# Nanobody variants against a bacterial four helix bundle protein

The target is a bacterial four helix bundle protein. Its binding site spans two helical stretches and their neighbouring loops, mixing hydrophobic and charged side chains.

Target sequence: MNFEHLDVWKRSVKLSCEIYKSTANLKDYGFRDQLTRSALSVPSNIAEGVCRESFKEKSRFIDIARASLGEARTQIYIGDEIGYLPKGISQVWVLETKELAAMLTSLKNRFDSA

Starting nanobody (VHH) sequence: QVQLVESGGGVVQPGRSLRLSCAASGFTSDYVASGWYRQAPGKQRELVASITELVDRTYYADSVKGRFTISRDNSKNTMYLQMNSLKPEDTAVYYCAKLSYGGYGDSDLVWGQGTQVTVSS

This is the structural model for those sequences.
């Protein structure tokens, strides 16, 4: 399976790129590094999962990717609340992380059933 | 630095439509997000609609879902807000805003001057 063709991978890459761009000038380096790391982990773990041979290992990495979305979404909520992220950005990202999580749940179920 | 100029506001009767434009000038083409906000007298400024560049997803406040549509024409560096089925509670000054990256600036939004929309009989 070629992970570059998966919509969930493509969209998670775009989300990660957008988060990097939006936070490039953020002076709180600790927050910036946490959020960008969490977002970057999503497409990274999708790709690693797809590249594993066993369906059990594939499912494990998809679960890790899904957990990383939860981390990122939490940090986005916090960033919005403390004024680091404008609502025009944070609201879009929250919606996207929720949809990506649903897509990863579906993918994980496919691997678990295989 | 980018400058934003809103236009298209006016006085209209309930149920009518308006289209707002936000023209951007003096800017880099690299924006992360664009949006429309509004502020009624004595109220806090609220987000109405937004779109981001790479994720390319729109967000709408619940009060305007199904009635307002945000769009953009990158060839003209212009963003639009189509406002249909206008109600008196839509009366406000409408602001466009953009978030850019790179250069000297912070990650704060750049705001236009605003355009007044008044919906009354």
């Amino acid at each position: 399976m070629n992970f570059e063709h998966l919509d969930v991978w493509k969209r998670s890459v775009k989300l990660s790129c957008e988060i990097y761009k939006s936070t490039a000038n953020l002076k709180d380096y600790g927050f910036r590094d946490q959020l960008t790391r969490s977002a970057l982990s999503v497409p990274s773990n999708i790709a690693e999962g797809v590249c594993r041979e066993s369906f059990k290992e594939k499912s494990r990495f998809i679960d890790i990717a899904r957990a990383s979305l939860g981390e990122a979404r939490t940090q986005i909520y916090i960033g919005d609340e403390i004024g680091y992220l404008p609502k025009g950005i944070s609201q879009v990202w929250v919606l996207e992380t929720k949809e990506l999580a649903a897509m990863l749940t579906s993918l994980k179920n496919r691997f678990d059933s295989a | 630095q980018v400058q934003l100029v809103e236009s298209g506001g006016g006085v209209v009767q309930p149920g009518r439509s308006l289209r707002l434009s936000c023209a951007a000038s003096g800017f880099t083409s690299d924006y992360v997000a664009s949006g429309w906000y509004r502020q009624a007298p004595g109220k806090q400024r609220e987000l109405v609609a937004s779109i981001t560049e790479l994720v390319d997803r729109t967000y709408y406040a619940d009060s305007v879902k199904g009635r307002f549509t945000i769009s953009r024409d990158n060839s003209k560096n212009t963003m639009y807000l189509q406002m249909n089925s206008l109600k008196p509670e839509d009366t406000a000054v409408y602001y466009c805003a953009k978030l850019s990256y790179g250069g000297y600036g912070d990650s704060d939004l750049v705001w236009g001057q605003g355009t007044q929309v008044t919906v009354s009989s």

Residues are numbered sequentially along each chain, without an antibody numbering scheme. All structures, gains, losses and neutral effects here are computed, not measured. Each variant is built on and compared with the parent sequence, the best design up to that point.

## T52->E, Y59->S and G105->Y

In the binder's CDR2, T52 hydrogen bonds to target E18 and touches V92, while Y59 lies against target Q91 and L95. G105 in CDR3 has no steady contact. Relative to the parent sequence, these replacements make the predicted interaction much weaker.

No reliable bound arrangement emerges. A glutamate beside target E18 may be repelled, and serine cannot cover the surface that tyrosine does, but their effects are not separated.

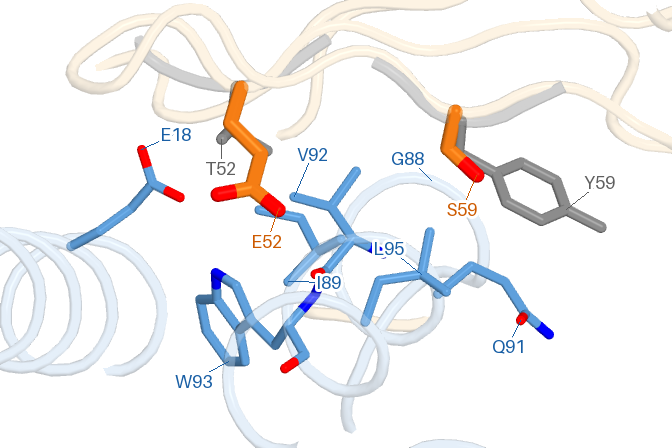
T52->E and Y59->S overlaid on the parent pose, with old side chains gray, new ones orange, and target residues, including E18, Q91 and L95, blue. Only one of the repeated predictions is pictured each time, with dashes for its possible hydrogen bonds; the description keeps to bonds found in a majority of the models.

## A33->L

A33 in CDR1 rests against target I89. For A33->L, the model expects binding to rise sharply.

Leucine reaches both G88 and I89 of the target, probably filling space that alanine leaves empty. Elsewhere, binder E53 gains a salt bridge to target K21, and binder V55 and R57 gain packing against target V92 and E99, respectively. L33 is carried forward.

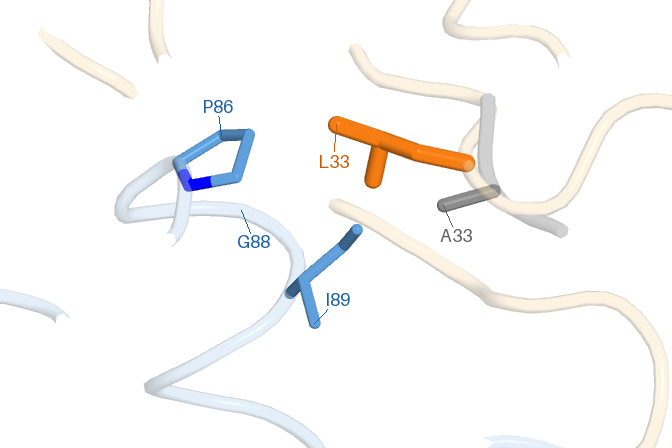
A33->L beside target P86, G88 and I89.

## S50->F, V55->Y and Y59->M

All three positions lie in CDR2. S50 hydrogen bonds to the backbone of target G88, V55 sits among target L15, E18, V92 and E96, and Y59 covers target Q91 and L95. The binder with these replacements is predicted to fall far short of the parent sequence.

The model cannot place it with confidence. Aromatic rings at 50 and 55 may crowd the interface, and phenylalanine lacks serine's hydroxyl, though no single replacement can be blamed.

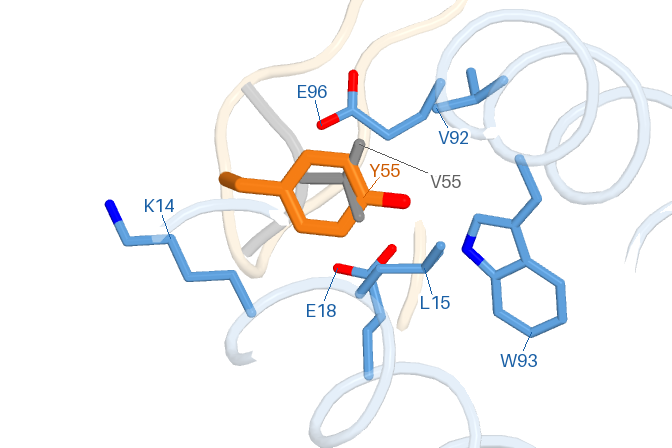
V55->Y overlaid on the parent pose, near target L15, E18, V92 and E96.

## R57->F

R57 in CDR2 forms a salt bridge with target E96, touches V92, L95 and E99, and lies near the target's like-charged R11. With R57->F, predicted binding suffers badly.

The bound position becomes uncertain. A bulky nonpolar ring is probably a poor partner for this cluster of target charges.

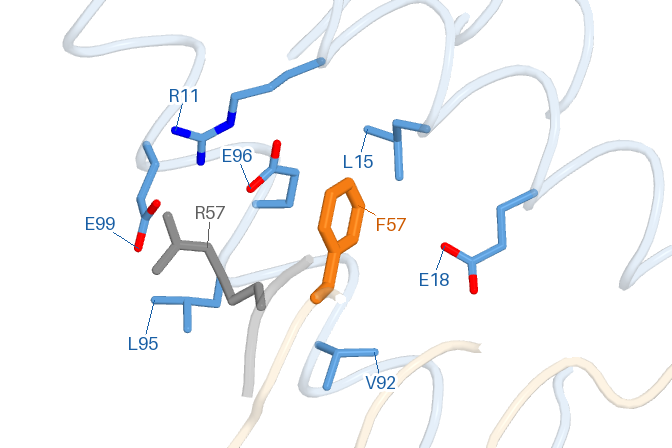
R57->F with target R11, L95, E96 and E99.

## R57->K

This replacement keeps the positive charge with which binder R57 pairs with target E96. The model says R57->K leaves the interface about as strong as before.

Lysine still touches target L95 and lies near R11, but its salt bridge goes to E99. The specific pairing of arginine with E96 therefore appears dispensable. The parent sequence keeps R57.

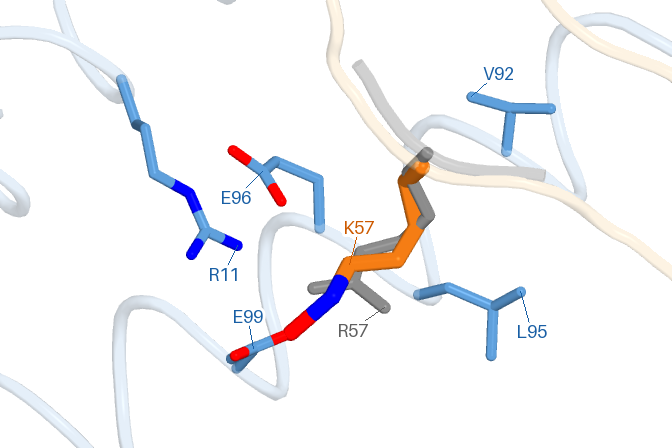
R57->K among target R11, L95, E96 and E99.

## L33->F, T52->I and T58->S

Binder L33 contacts target G88 and I89. In CDR2, T52 hydrogen bonds to target E18 and touches I89 and V92, while T58 only grazes target L95. Relative to the parent sequence, the three replacements make the modelled interaction far weaker.

There is no dependable complex to inspect. Loss of the hydroxyl at 52 and crowding at 33 are both plausible causes.

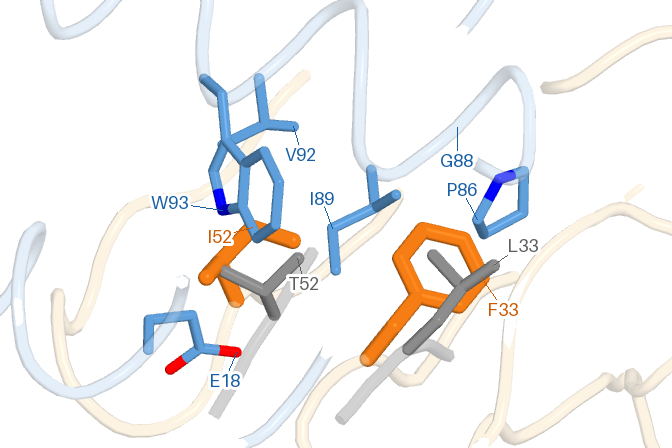
T52->I and L33->F with target E18, G88, I89 and V92.

## T52->I

Here only binder T52, a hydrogen bond partner of target E18, is replaced. For T52->I, the model expects binding to fall steeply.

No convincing binding mode is found. Isoleucine keeps threonine's branched shape but is larger and has no hydroxyl, so it probably leaves the target carboxylate against a nonpolar group. This replacement alone could account for the preceding result, which leaves L33->F and T58->S unjudged.

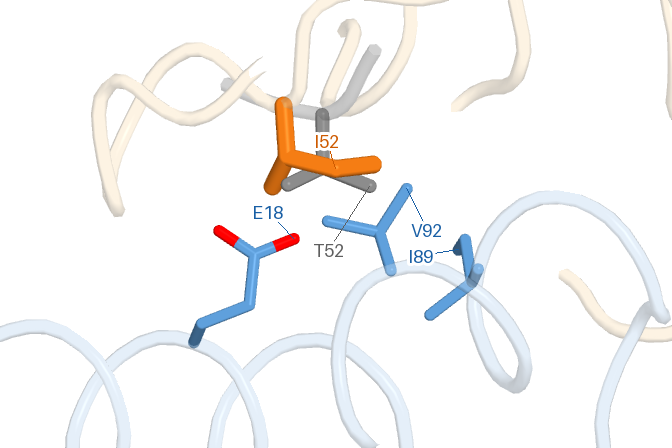
T52->I with target E18, I89 and V92.

## L54->I

L54 in CDR2 lies against target C17 and E18, and its backbone hydrogen bonds to E18. The binder with L54->I roughly matches the parent sequence in predicted binding.

Isoleucine keeps those contacts and adds target K14, while binder E53 loses its salt bridge and binder V55 loses target V92. Either aliphatic shape seems to fit, and L54 stays.

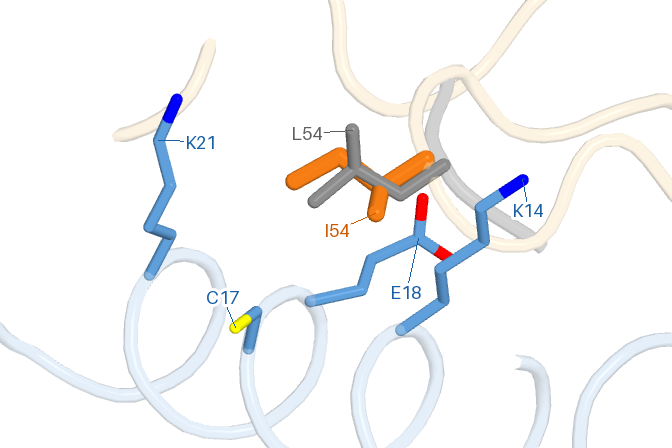
L54->I beside target K14, C17, E18 and K21.

## V32->N

V32 in CDR1 touches target E18 and I89. With V32->N, computed binding is essentially unaffected.

Asparagine stays against target E18 and trades the I89 contact for a hydrogen bond to S22, while binder E53 loses its salt bridge. The gain may offset the losses. V32 is retained.

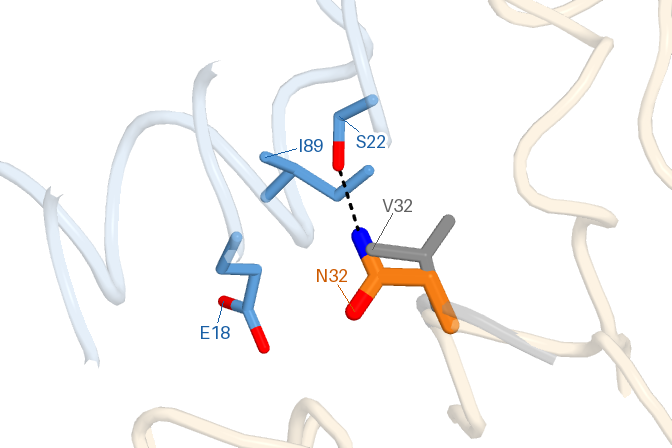
V32->N near target E18, S22 and I89.

## Y101->W

Y101 in CDR3 rests on target K21 and S22. The model says Y101->W leaves the strength of the interface about unchanged.

Tryptophan contacts target E18 and K21, and binder E53 again loses its salt bridge. Either ring can apparently lie along the lysine's hydrocarbon stem. The replacement is not kept.

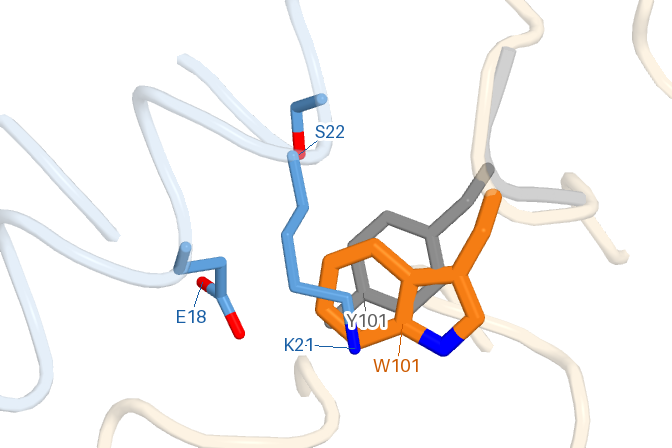
Y101->W beside target E18, K21 and S22.

## L54->F

Binder L54, which touches target C17 and E18, becomes aromatic. Relative to the parent sequence, L54->F makes the predicted interaction weaker.

Phenylalanine keeps the backbone bond to target E18 and touches K14, E18 and K21, but no longer C17. The ring may fit less well near C17, which both leucine and isoleucine reach. Binder E53 loses its salt bridge too, but that also happens in neutral variants.

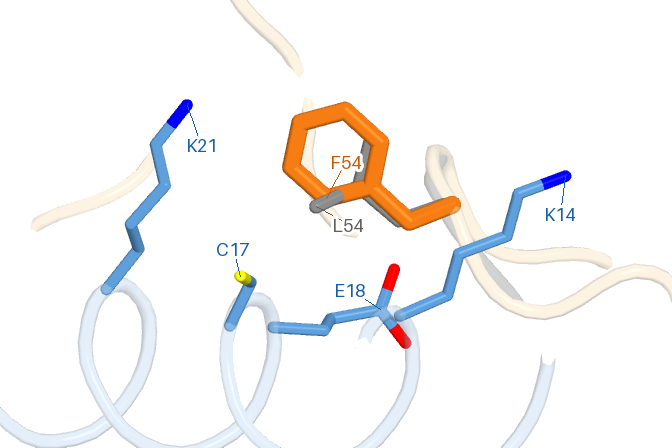
L54->F with target K14, C17, E18 and K21.

## G105->Y

G105 in CDR3 brushes the target loop from G83 to P86. For G105->Y, the model expects binding to hold.

Tyrosine makes only glancing contact with target G83 and P86, suggesting room for a ring but little for it to grip. G105 stays, and the first variant's loss more likely comes from its CDR2 replacements.

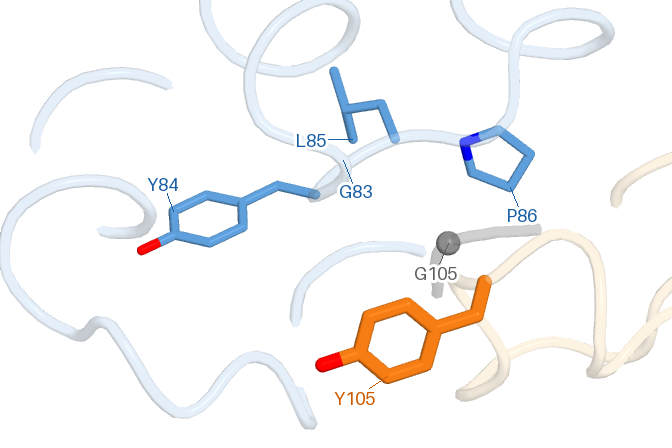
G105->Y by target G83, Y84, L85 and P86.

## E53->D

E53 in CDR2 has a backbone hydrogen bond to target E18 and a salt bridge to target K21. The binder with E53->D is predicted to outbind the parent sequence.

Aspartate keeps the backbone bond without the salt bridge, and binder T52 loses its packing against target E18 while still hydrogen bonding to it. These contacts do not explain the gain, although the shorter side chain might favor the loop's bound shape. D53 is carried forward.

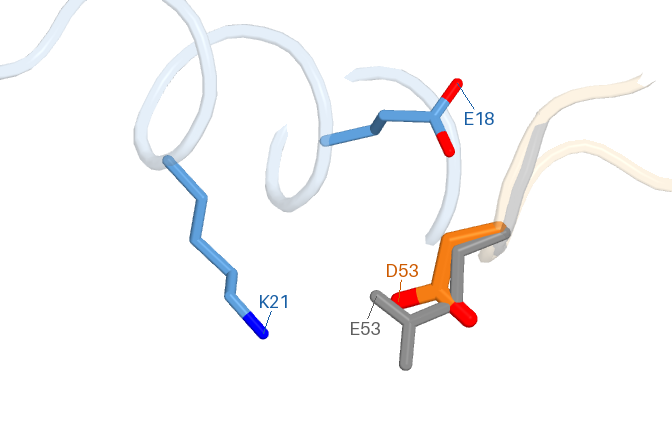
E53->D near target E18 and K21.

## R57->T

Binder R57 now touches target L95, E96 and E99, pairing with E96 while lying close to R11. With R57->T, modelled binding is largely unaffected.

Threonine hydrogen bonds to target R11 and E96 and keeps the L95 contact, while binder D56 gains a salt bridge to target K14. These bonds and reduced charge repulsion may compensate for losing arginine's salt bridge. The parent sequence is unchanged.

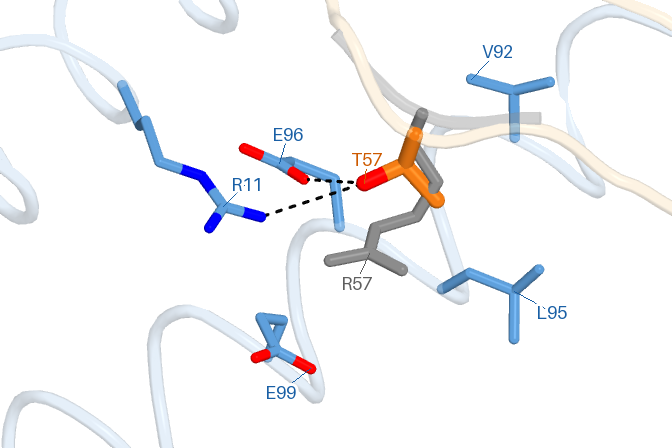
R57->T among target R11, L95, E96 and E99.

## Y31->F, R57->T and S100->P

Neither Y31 in CDR1 nor S100 in CDR3 steadily contacts the target, while binder R57 pairs with target E96. The model says these replacements together strengthen the interface.

Binder T57 again bonds to target R11 and E96, and binder D56 pairs with target K14. F31 and P100 make no lasting contact, and binder Y101 loses target S22. Since R57->T alone is neutral, the gain seems to need at least one of the other replacements, perhaps through proline stiffening CDR3. All three are carried forward.

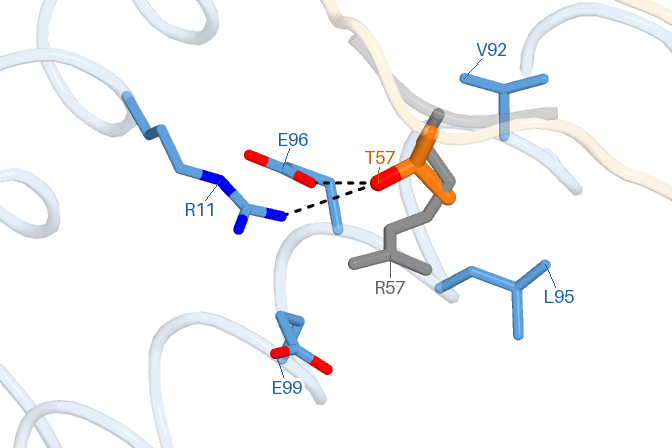
R57->T in the triple variant, with target R11, L95, E96 and E99.

## V32->Y, V55->N and Y104->L

Binder V32 touches target E18 and I89, and binder V55 sits among target L15, E18, V92 and E96. Y104 in CDR3 lies against target N25, L26 and Y84. Relative to the parent sequence, these replacements make the computed interaction much weaker.

The variant has no trustworthy placement. Crowding at 32, a polar amide in a partly hydrophobic spot at 55 and loss of the ring at 104 could each contribute.

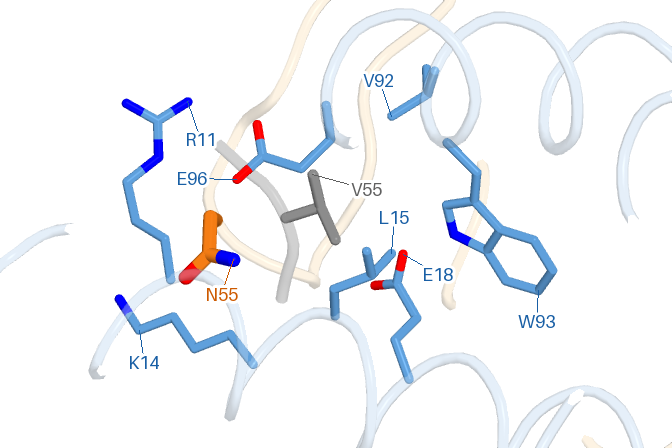
V55->N overlaid on the parent pose, near target L15, E18, V92 and E96.

## T52->F, L54->E and Y104->F

Binder T52 hydrogen bonds to target E18, binder L54 touches target C17 and E18, and binder Y104 covers target N25, L26 and Y84. For these replacements, the model expects binding to fall a long way.

The complex is too uncertain to assign contacts. Phenylalanine at 52 removes the hydroxyl, as isoleucine does, and glutamate at 54 may repel target E18. The effect of Y104->F cannot be separated out.

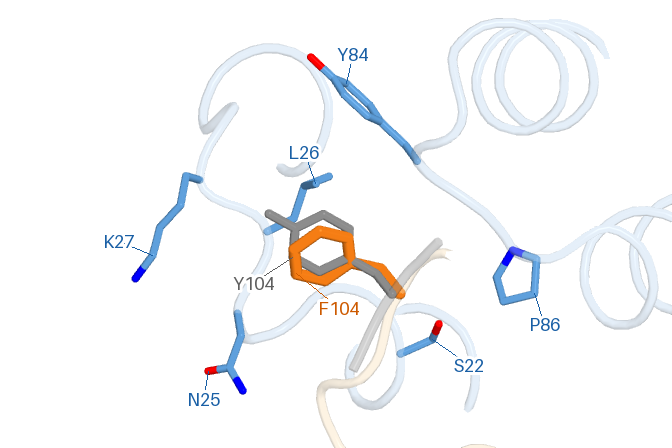
Y104->F with target N25, L26 and Y84.

## The best design

The best design carries Y31->F, A33->L, E53->D, R57->T and S100->P. It is predicted to bind far better than the starting nanobody, and its interface is modelled with confidence.

Final sequence: QVQLVESGGGVVQPGRSLRLSCAASGFTSDFVLSGWYRQAPGKQRELVASITDLVDTTYYADSVKGRFTISRDNSKNTMYLQMNSLKPEDTAVYYCAKLPYGGYGDSDLVWGQGTQVTVSS

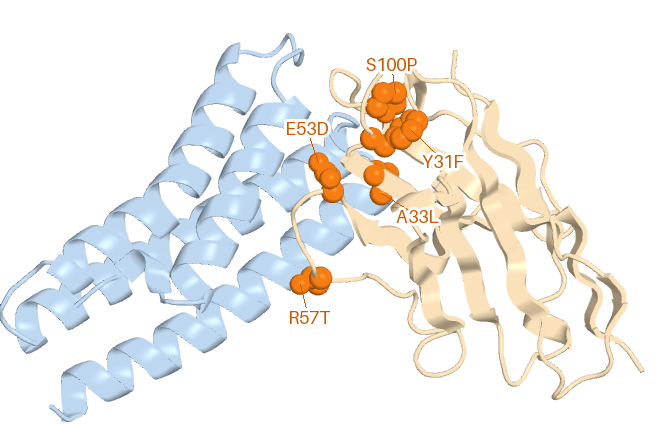
The final complex, with the target pale blue, the binder pale orange and side chains that differ from the start as orange spheres.

## What the target wants from a binder

The predictions favor a CDR2 that surrounds target E18 with hydrogen bonds, from the T52 hydroxyl and the backbone at 53 and 54. Aspartate is preferred to glutamate at 53, and leucine or isoleucine suits 54. In CDR1, leucine at 33, against target G88 and I89, gives the largest predicted gain. Binder position 57 accepts arginine, lysine or threonine, all able to make polar contacts with nearby target charges.

Binder S50, V55, Y59 and Y104 supply further contacts and are sensible to keep, though they are replaced only in combinations. Binder positions 32, 101 and 105 each tolerate the single replacement tried, and F31 and P100 are favored as a set with T57 despite making no steady contact themselves.

The predictions argue against isoleucine at 52 and phenylalanine at 54 or 57. Less directly, they also disfavor glutamate at 52 or 54, next to target E18, and added aromatic bulk at 50, 52 or 55.